An acidic loop flanked by aromatic and aliphatic side chains poses a mixed chemical problem: a binder has to accommodate carboxylates, which are costly to strip of water, while covering the nonpolar surface beside them. The site considered here belonged to a DUF6630 domain-containing protein from Burkholderiaceae, and the binder was a 68-residue, three-helix minibinder. All structures and binding outcomes were computed predictions, and none was measured.

Target sequence: MARFLSRWLSRDKTDGARENVAAPDQTISDAKILRDHFSPSQSALSALADLVRIIVKPLDAATRERLVALVRDAEPGEDASSILHWTLTRDVNEPETIDPSGWCLCISVDWRASNEIEWQTNQMLDTLGIAERWTWSGAGDVPAGLLAFGEWLGHRGYALLHLDTGSDAYMAFAVGRGDLDEVLTLANAAGAAIERIESVAGKDRSALS

Starting binder sequence: DDDDDDDDDRRRERRRFRLRRIMKKLIERLERQGASSDELRRVYRELSESESLAVAARMYREALLAQR

Initially, Arg14, Arg18 and Arg21 in binder helix 1 formed salt bridges with target Glu78, Glu75 and Asp79, respectively, while helix 3 lay against target Ile33, His37 and Phe38. Each round made one substitution in the reference, meaning the best design up to that point.

Round 1 concerned R10F in helix 1, where the arginine only grazed target Trp86 and Val92. Relative to the starting reference, predicted affinity was raised. Phe10 packed against both residues and the binder shifted, although its Arg21 lost a hydrogen bond to the backbone of target Asp164. An aromatic ring probably suited this nonpolar patch better than a flexible, charged chain. R10F was carried forward.

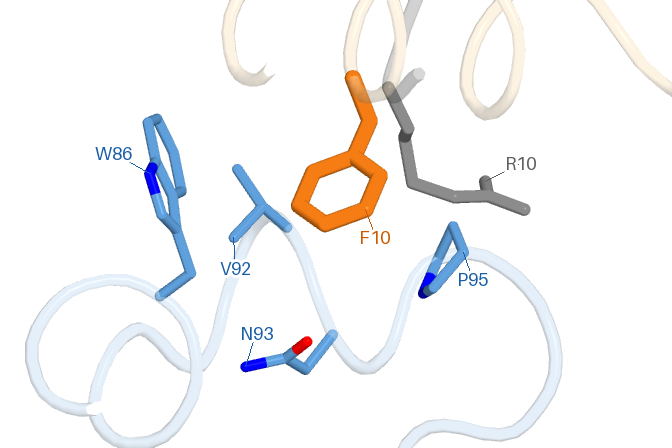
R10F beside target Trp86 and Val92, with the old side chain in gray, the new one in orange and target residues in blue. Dashes in these pictures mark polar contacts in a single prediction; the text counts only contacts that most of the models share.

Round 2 introduced M59L in helix 3, at a methionine that then had no persistent target contact. With this substitution, the target was predicted to find the binder an essentially unchanged partner. The pose moved, but leucine also made no lasting contact, consistent with a neutral exchange of similar hydrophobic residues. Met59 was retained.

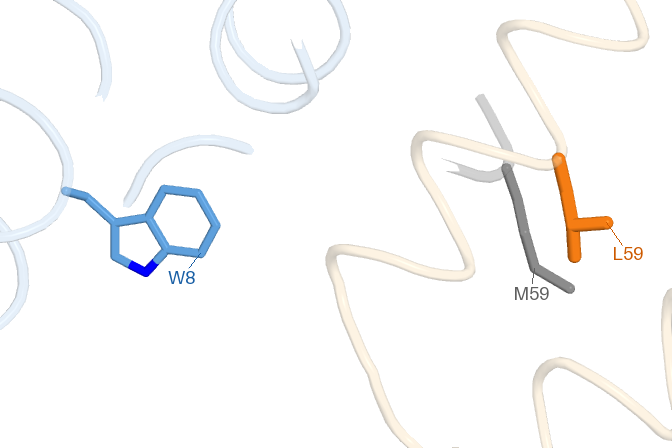
M59L, shown with target Trp8.

In round 3, A57V enlarged a helix 3 alanine that rested on target Asp30 and Ile33. Against the target, this form was predicted to perform better than the reference. Val57 kept both contacts and reached target Leu34. In the adjusted pose, binder Leu53 also met Leu34, and binder Glu39 met target Leu5. The added methyl groups plausibly filled space that alanine had left open. The reference now carried R10F and A57V.

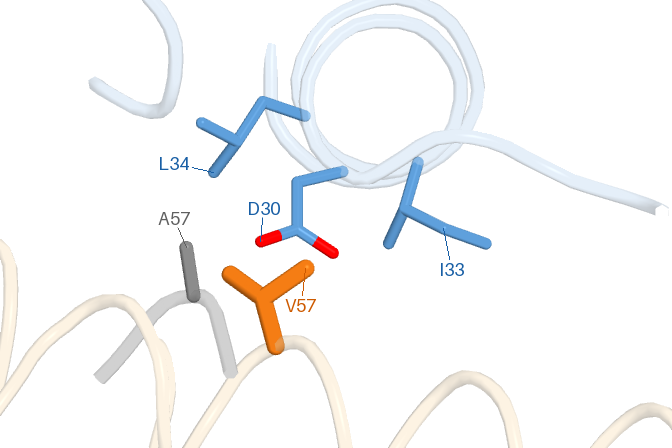
A57V, shown with target Asp30, Ile33 and Leu34.

Round 4 tested Q33L in helix 1, where glutamine made only glancing contact with target Met1. Computed binding strength seemed lower than for the reference. Leu33 packed against Met1 and binder Ala66 reached target Phe4, while binder Arg21 stopped packing against target Thr165. These small changes did not clearly explain the decline, and Gln33 was kept.

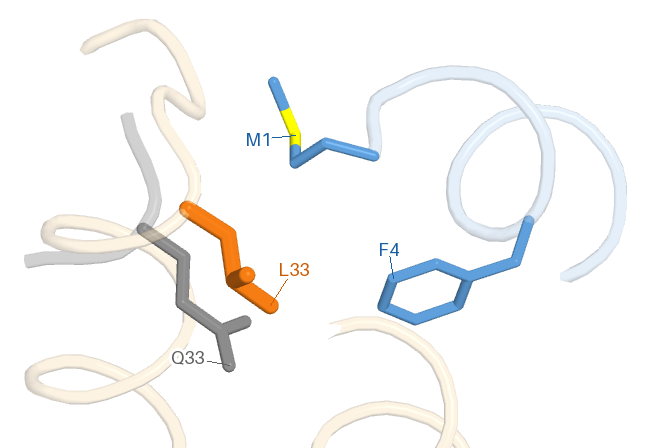
Q33L, shown with target Met1 and Phe4.

In round 5, F10I replaced the ring that now lay against target Trp86, Thr89 and Asp91. The variant's modelled binding underperformed the reference. Ile10 touched only target Val92, and the contacts of binder Arg21 and Leu53 with target Thr165 and Leu34, respectively, lost their packing. Hydrophobicity alone was apparently insufficient here, since a compact, branched chain could not cover the tryptophan as the ring had. Phe10 stayed.

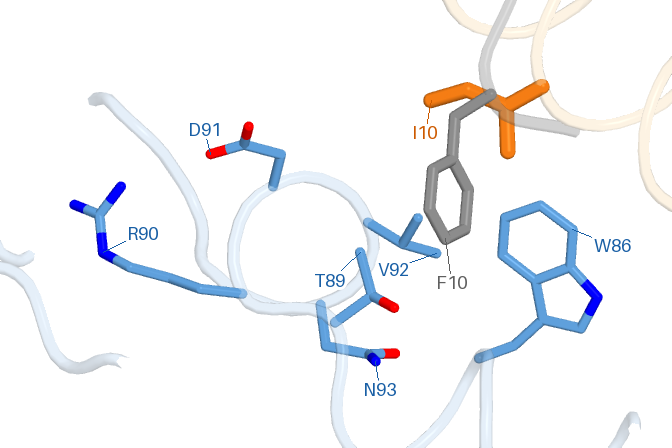
F10I, shown with target Trp86, Thr89, Asp91 and Val92.

Round 6 considered K25L, at a helix 1 lysine that leaned on target Phe38. Relative to the reference, predicted affinity was neither raised nor lowered. Leucine preserved that contact in a shifted pose, although binder Arg21 disengaged from target Thr165. Lysine had probably contributed through its hydrocarbon stem, which leucine could replace without advantage. The reference was unchanged.

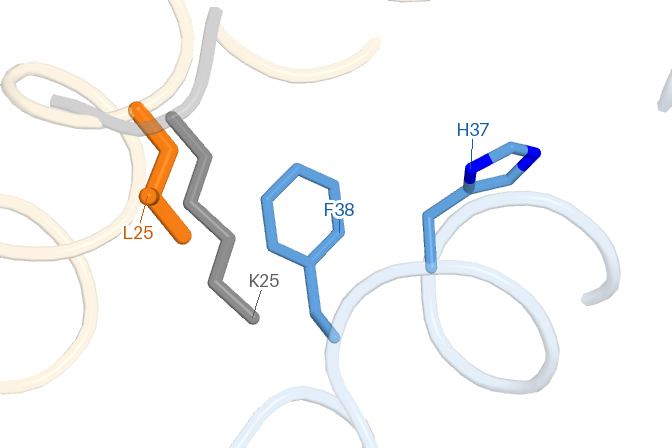
K25L, shown with target His37 and Phe38.

Round 7 introduced E13M in helix 1, where glutamate lay against target Trp86. With methionine installed, the target was expected to find the binder a looser partner. Met13 still touched Trp86, but binder Phe10 no longer did, and binder Phe17 lost target Ser82. Binder Arg21 also exchanged its backbone partner, target Thr165, for Phe38 and Gly77. Methionine may have competed with Phe10 for the tryptophan, and it was not adopted.

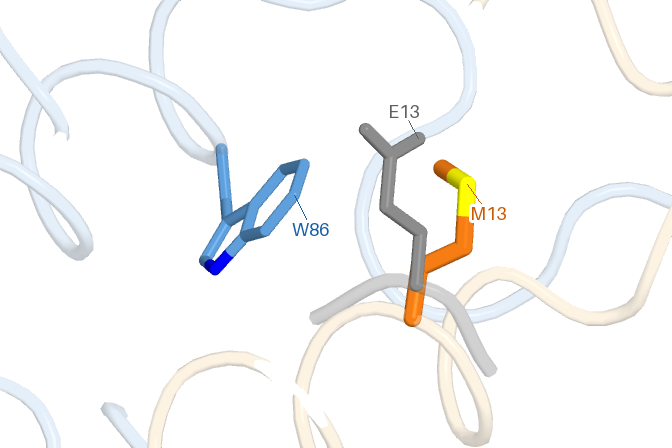
E13M beside target Trp86, with the old binder superimposed on the new pose.

In round 8, E62P replaced a helix 3 glutamate that packed against target Phe4 and Trp8 and formed a salt bridge with target Arg7. This form was predicted to perform far worse than the reference. Pro62 held none of these contacts, the pose changed, and binder Tyr60 parted from target His37. Proline lacks both the charge and the amide hydrogen used in helical hydrogen bonding, so lost contacts and helix distortion could both have contributed. Glu62 was retained.

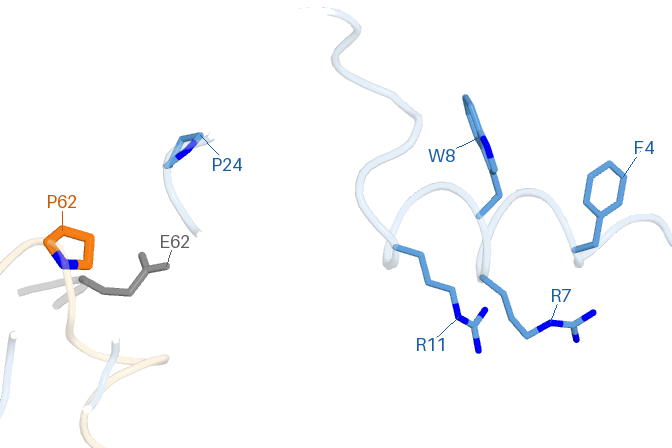
E62P, shown with target Phe4, Arg7 and Trp8.

Round 9 tested Q33M, returning to the glutamine that brushed target Met1. Predicted binding strength seemed level with the reference. Met33 packed against Met1, binder Leu30 and Ala63 met target Leu5 and Phe4, and binder Tyr60 hydrogen-bonded to target His37. Flexible methionine was perhaps easier to accommodate than leucine, but neither turned contact with Met1 into an advantage. Gln33 remained.

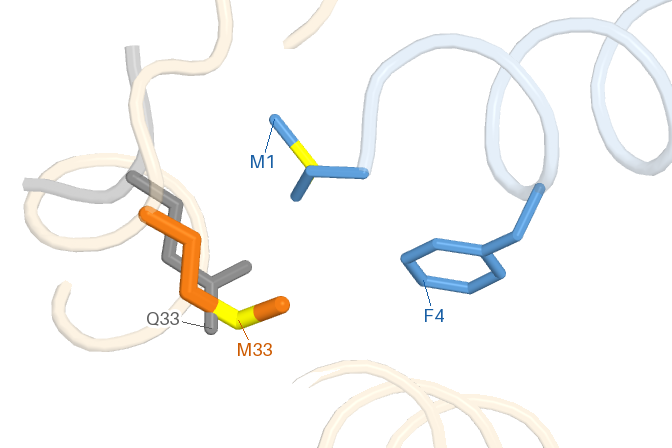
Q33M, shown with target Met1 and Phe4.

In round 10, R61K altered a helix 3 arginine that paired with target Asp30, hydrogen-bonded to the Ile28 backbone and packed against Ile28 and Ile33. The variant's computed binding paralleled the reference. Lysine kept all but the Ile33 contact, and binder Glu62 gained a hydrogen bond to target Trp8. Either long, positively charged side chain appeared adequate, and Arg61 was left in place.

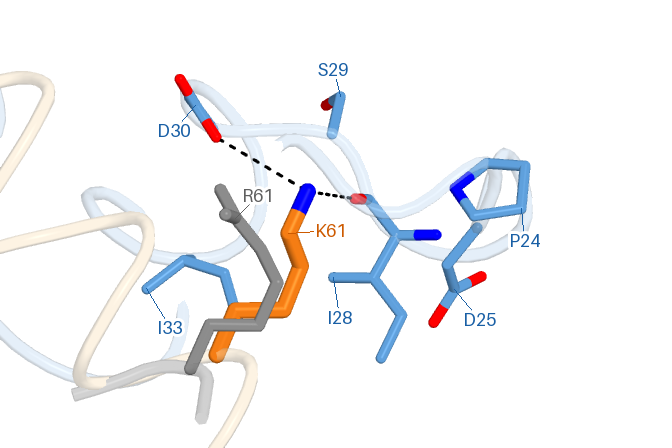
R61K, shown with target Ile28, Asp30 and Ile33.

Round 11 considered K25I, again at the lysine resting on target Phe38. Relative to the reference, predicted affinity was lowered. Isoleucine still touched Phe38, but the binder moved, and despite some new contacts its Glu13 and Phe17 both left target Trp86. Because leucine had been tolerated, loss of charge was an unlikely sole cause. Branching next to the backbone may instead have disturbed the seating of helix 1. Lys25 was kept.

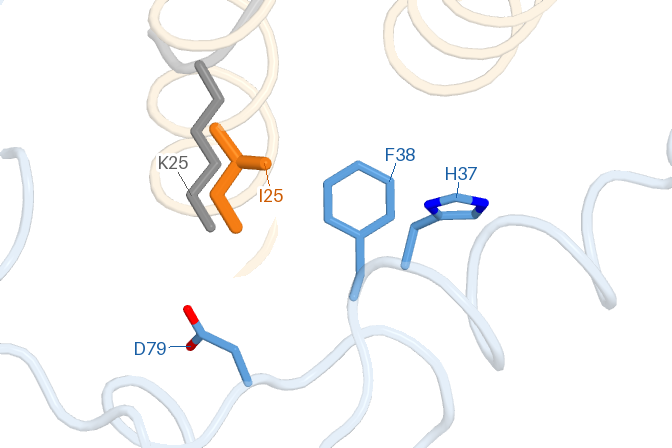
K25I, shown with target His37, Phe38 and Asp79.

Round 12 introduced L64T in helix 3, where leucine packed against target His37. With this substitution, the target was predicted to find the binder a much looser partner. Thr64 made no stable contact, and in the altered pose binder Leu53 and Arg61 lost their packing against target Leu34 and Ile28. Threonine was probably too short to cover the histidine ring, and it also favors helices less than leucine does. The substitution was discarded.

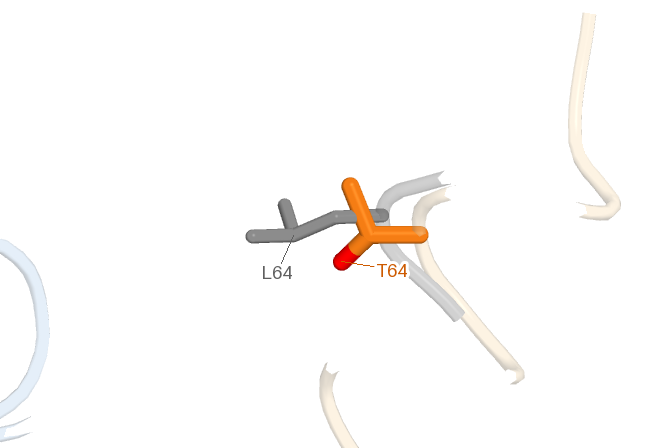
L64T, with the old binder superimposed on the new pose and no target residue near enough to be drawn.

In round 13, R21H replaced a helix 1 arginine that paired with target Asp79, packed against Thr165 and hydrogen-bonded to Ser82 and the Thr165 backbone. This form was predicted to perform on a par with the reference. In a shifted pose, His21 lay against target Phe38 and Asp79 and hydrogen-bonded to the Phe38 backbone. These interactions presumably offset the lost polar network. Arg21 stayed in the reference.

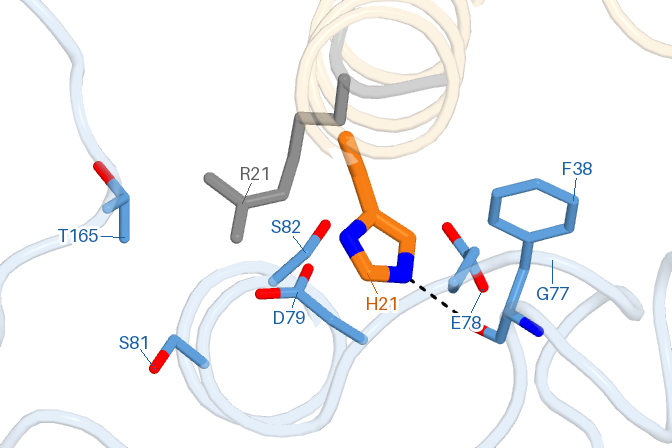
R21H, shown with target Phe38, Asp79, Ser82 and Thr165.

Round 14 tested D9T, at a helix 1 aspartate that scarcely reached target Asn93. Modelled binding strength seemed level with the reference. Thr9 had no consistent partner, while binder Leu30 and Ala63 gained contacts with target Leu5 and Phe4. The position was probably too peripheral for its charge to matter much, and Asp9 was retained.

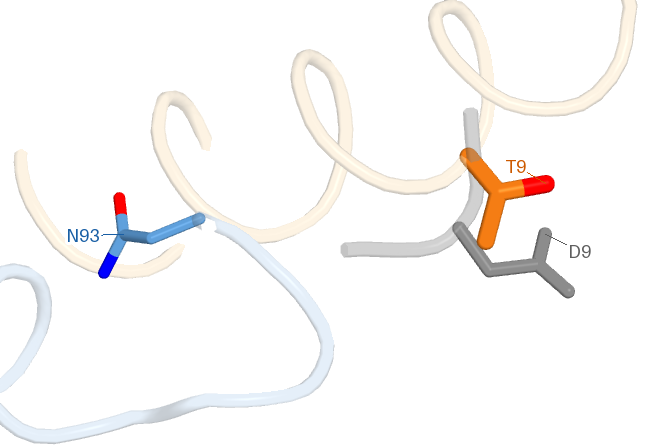
D9T, shown with target Asn93.

In round 15, R14F replaced a helix 1 arginine that lay against target Glu78 and Trp86 and formed a salt bridge with the former. The variant's predicted binding underperformed the reference by a wide margin. Phe14 packed against target His85 and Trp86, but the Glu78 pairing vanished and binder Glu13 and Phe17 came away from Trp86. A new salt bridge between binder Arg11 and target Glu94 did not compensate. Arginine likely suited this junction by offering charge to the acidic loop and packing surface to the tryptophan. Arg14 was kept.

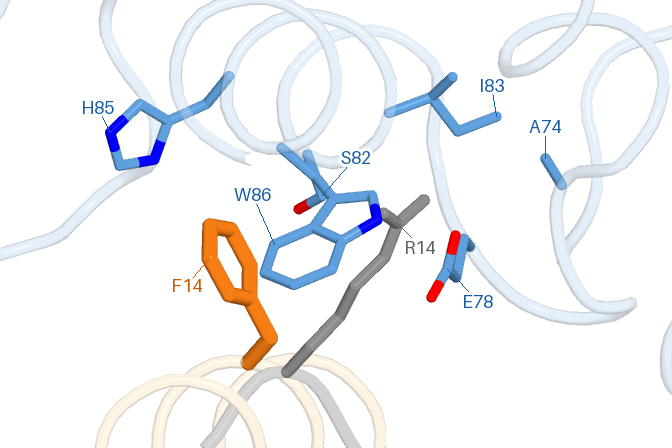
R14F, shown with target Glu78, His85 and Trp86.

Round 16 considered Y60K in helix 3, where tyrosine rested on target His37 and Phe38. Relative to the reference, predicted affinity was lowered. Lys60 touched both residues and also target Ile33, but the pose changed: binder Arg29 gained a salt bridge with target Asp12, while binder Arg61 stopped packing against target Ile28. A slender, charged chain probably matched the two target rings less well than tyrosine had. Tyr60 was retained.

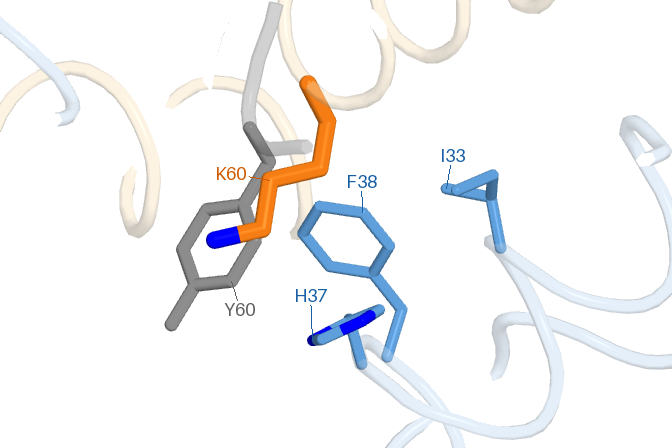
Y60K, shown with target Ile33, His37 and Phe38.

The best design overall carried R10F and A57V. It was predicted to bind far better than the starting design, and its interface was modelled with confidence.

Final binder sequence: DDDDDDDDDFRRERRRFRLRRIMKKLIERLERQGASSDELRRVYRELSESESLAVAVRMYREALLAQR

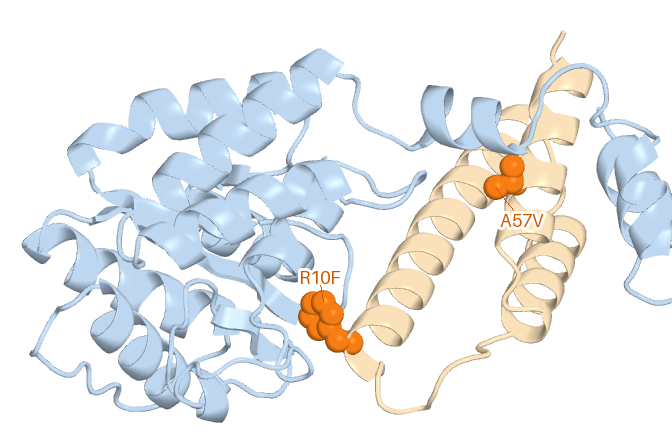
The whole final complex, with the target in pale blue, the binder in pale orange and the substituted side chains, Phe10 and Val57, as orange spheres.

Along binder helix 1, the predictions favored surrounding target Trp86 with an aromatic ring at position 10 together with Glu13, Arg14 and Phe17. Every variant that lost one of these Trp86 contacts fared worse. Binder Arg14, Arg18 and Arg21 complemented the acidic loop, with arginine strongly preferred to phenylalanine at position 14, histidine tolerated at 21 and position 18 untested. Against target Phe38, binder position 25 accepted lysine or leucine.

Along helix 3, the predictions favored valine over alanine at 57 to reach target Leu34, an aromatic residue at 60 and leucine at 64 around target His37, a long cation at 61 for target Asp30, and glutamate at 62 beside target Arg7. They disfavored proline at 62, threonine at 64, lysine at 60, methionine at 13 and isoleucine at 10 or 25. Added hydrophobicity at peripheral position 33 was neutral or harmful, and it improved predicted binding only where it extended packing onto the target's Trp86 and Leu34 patches.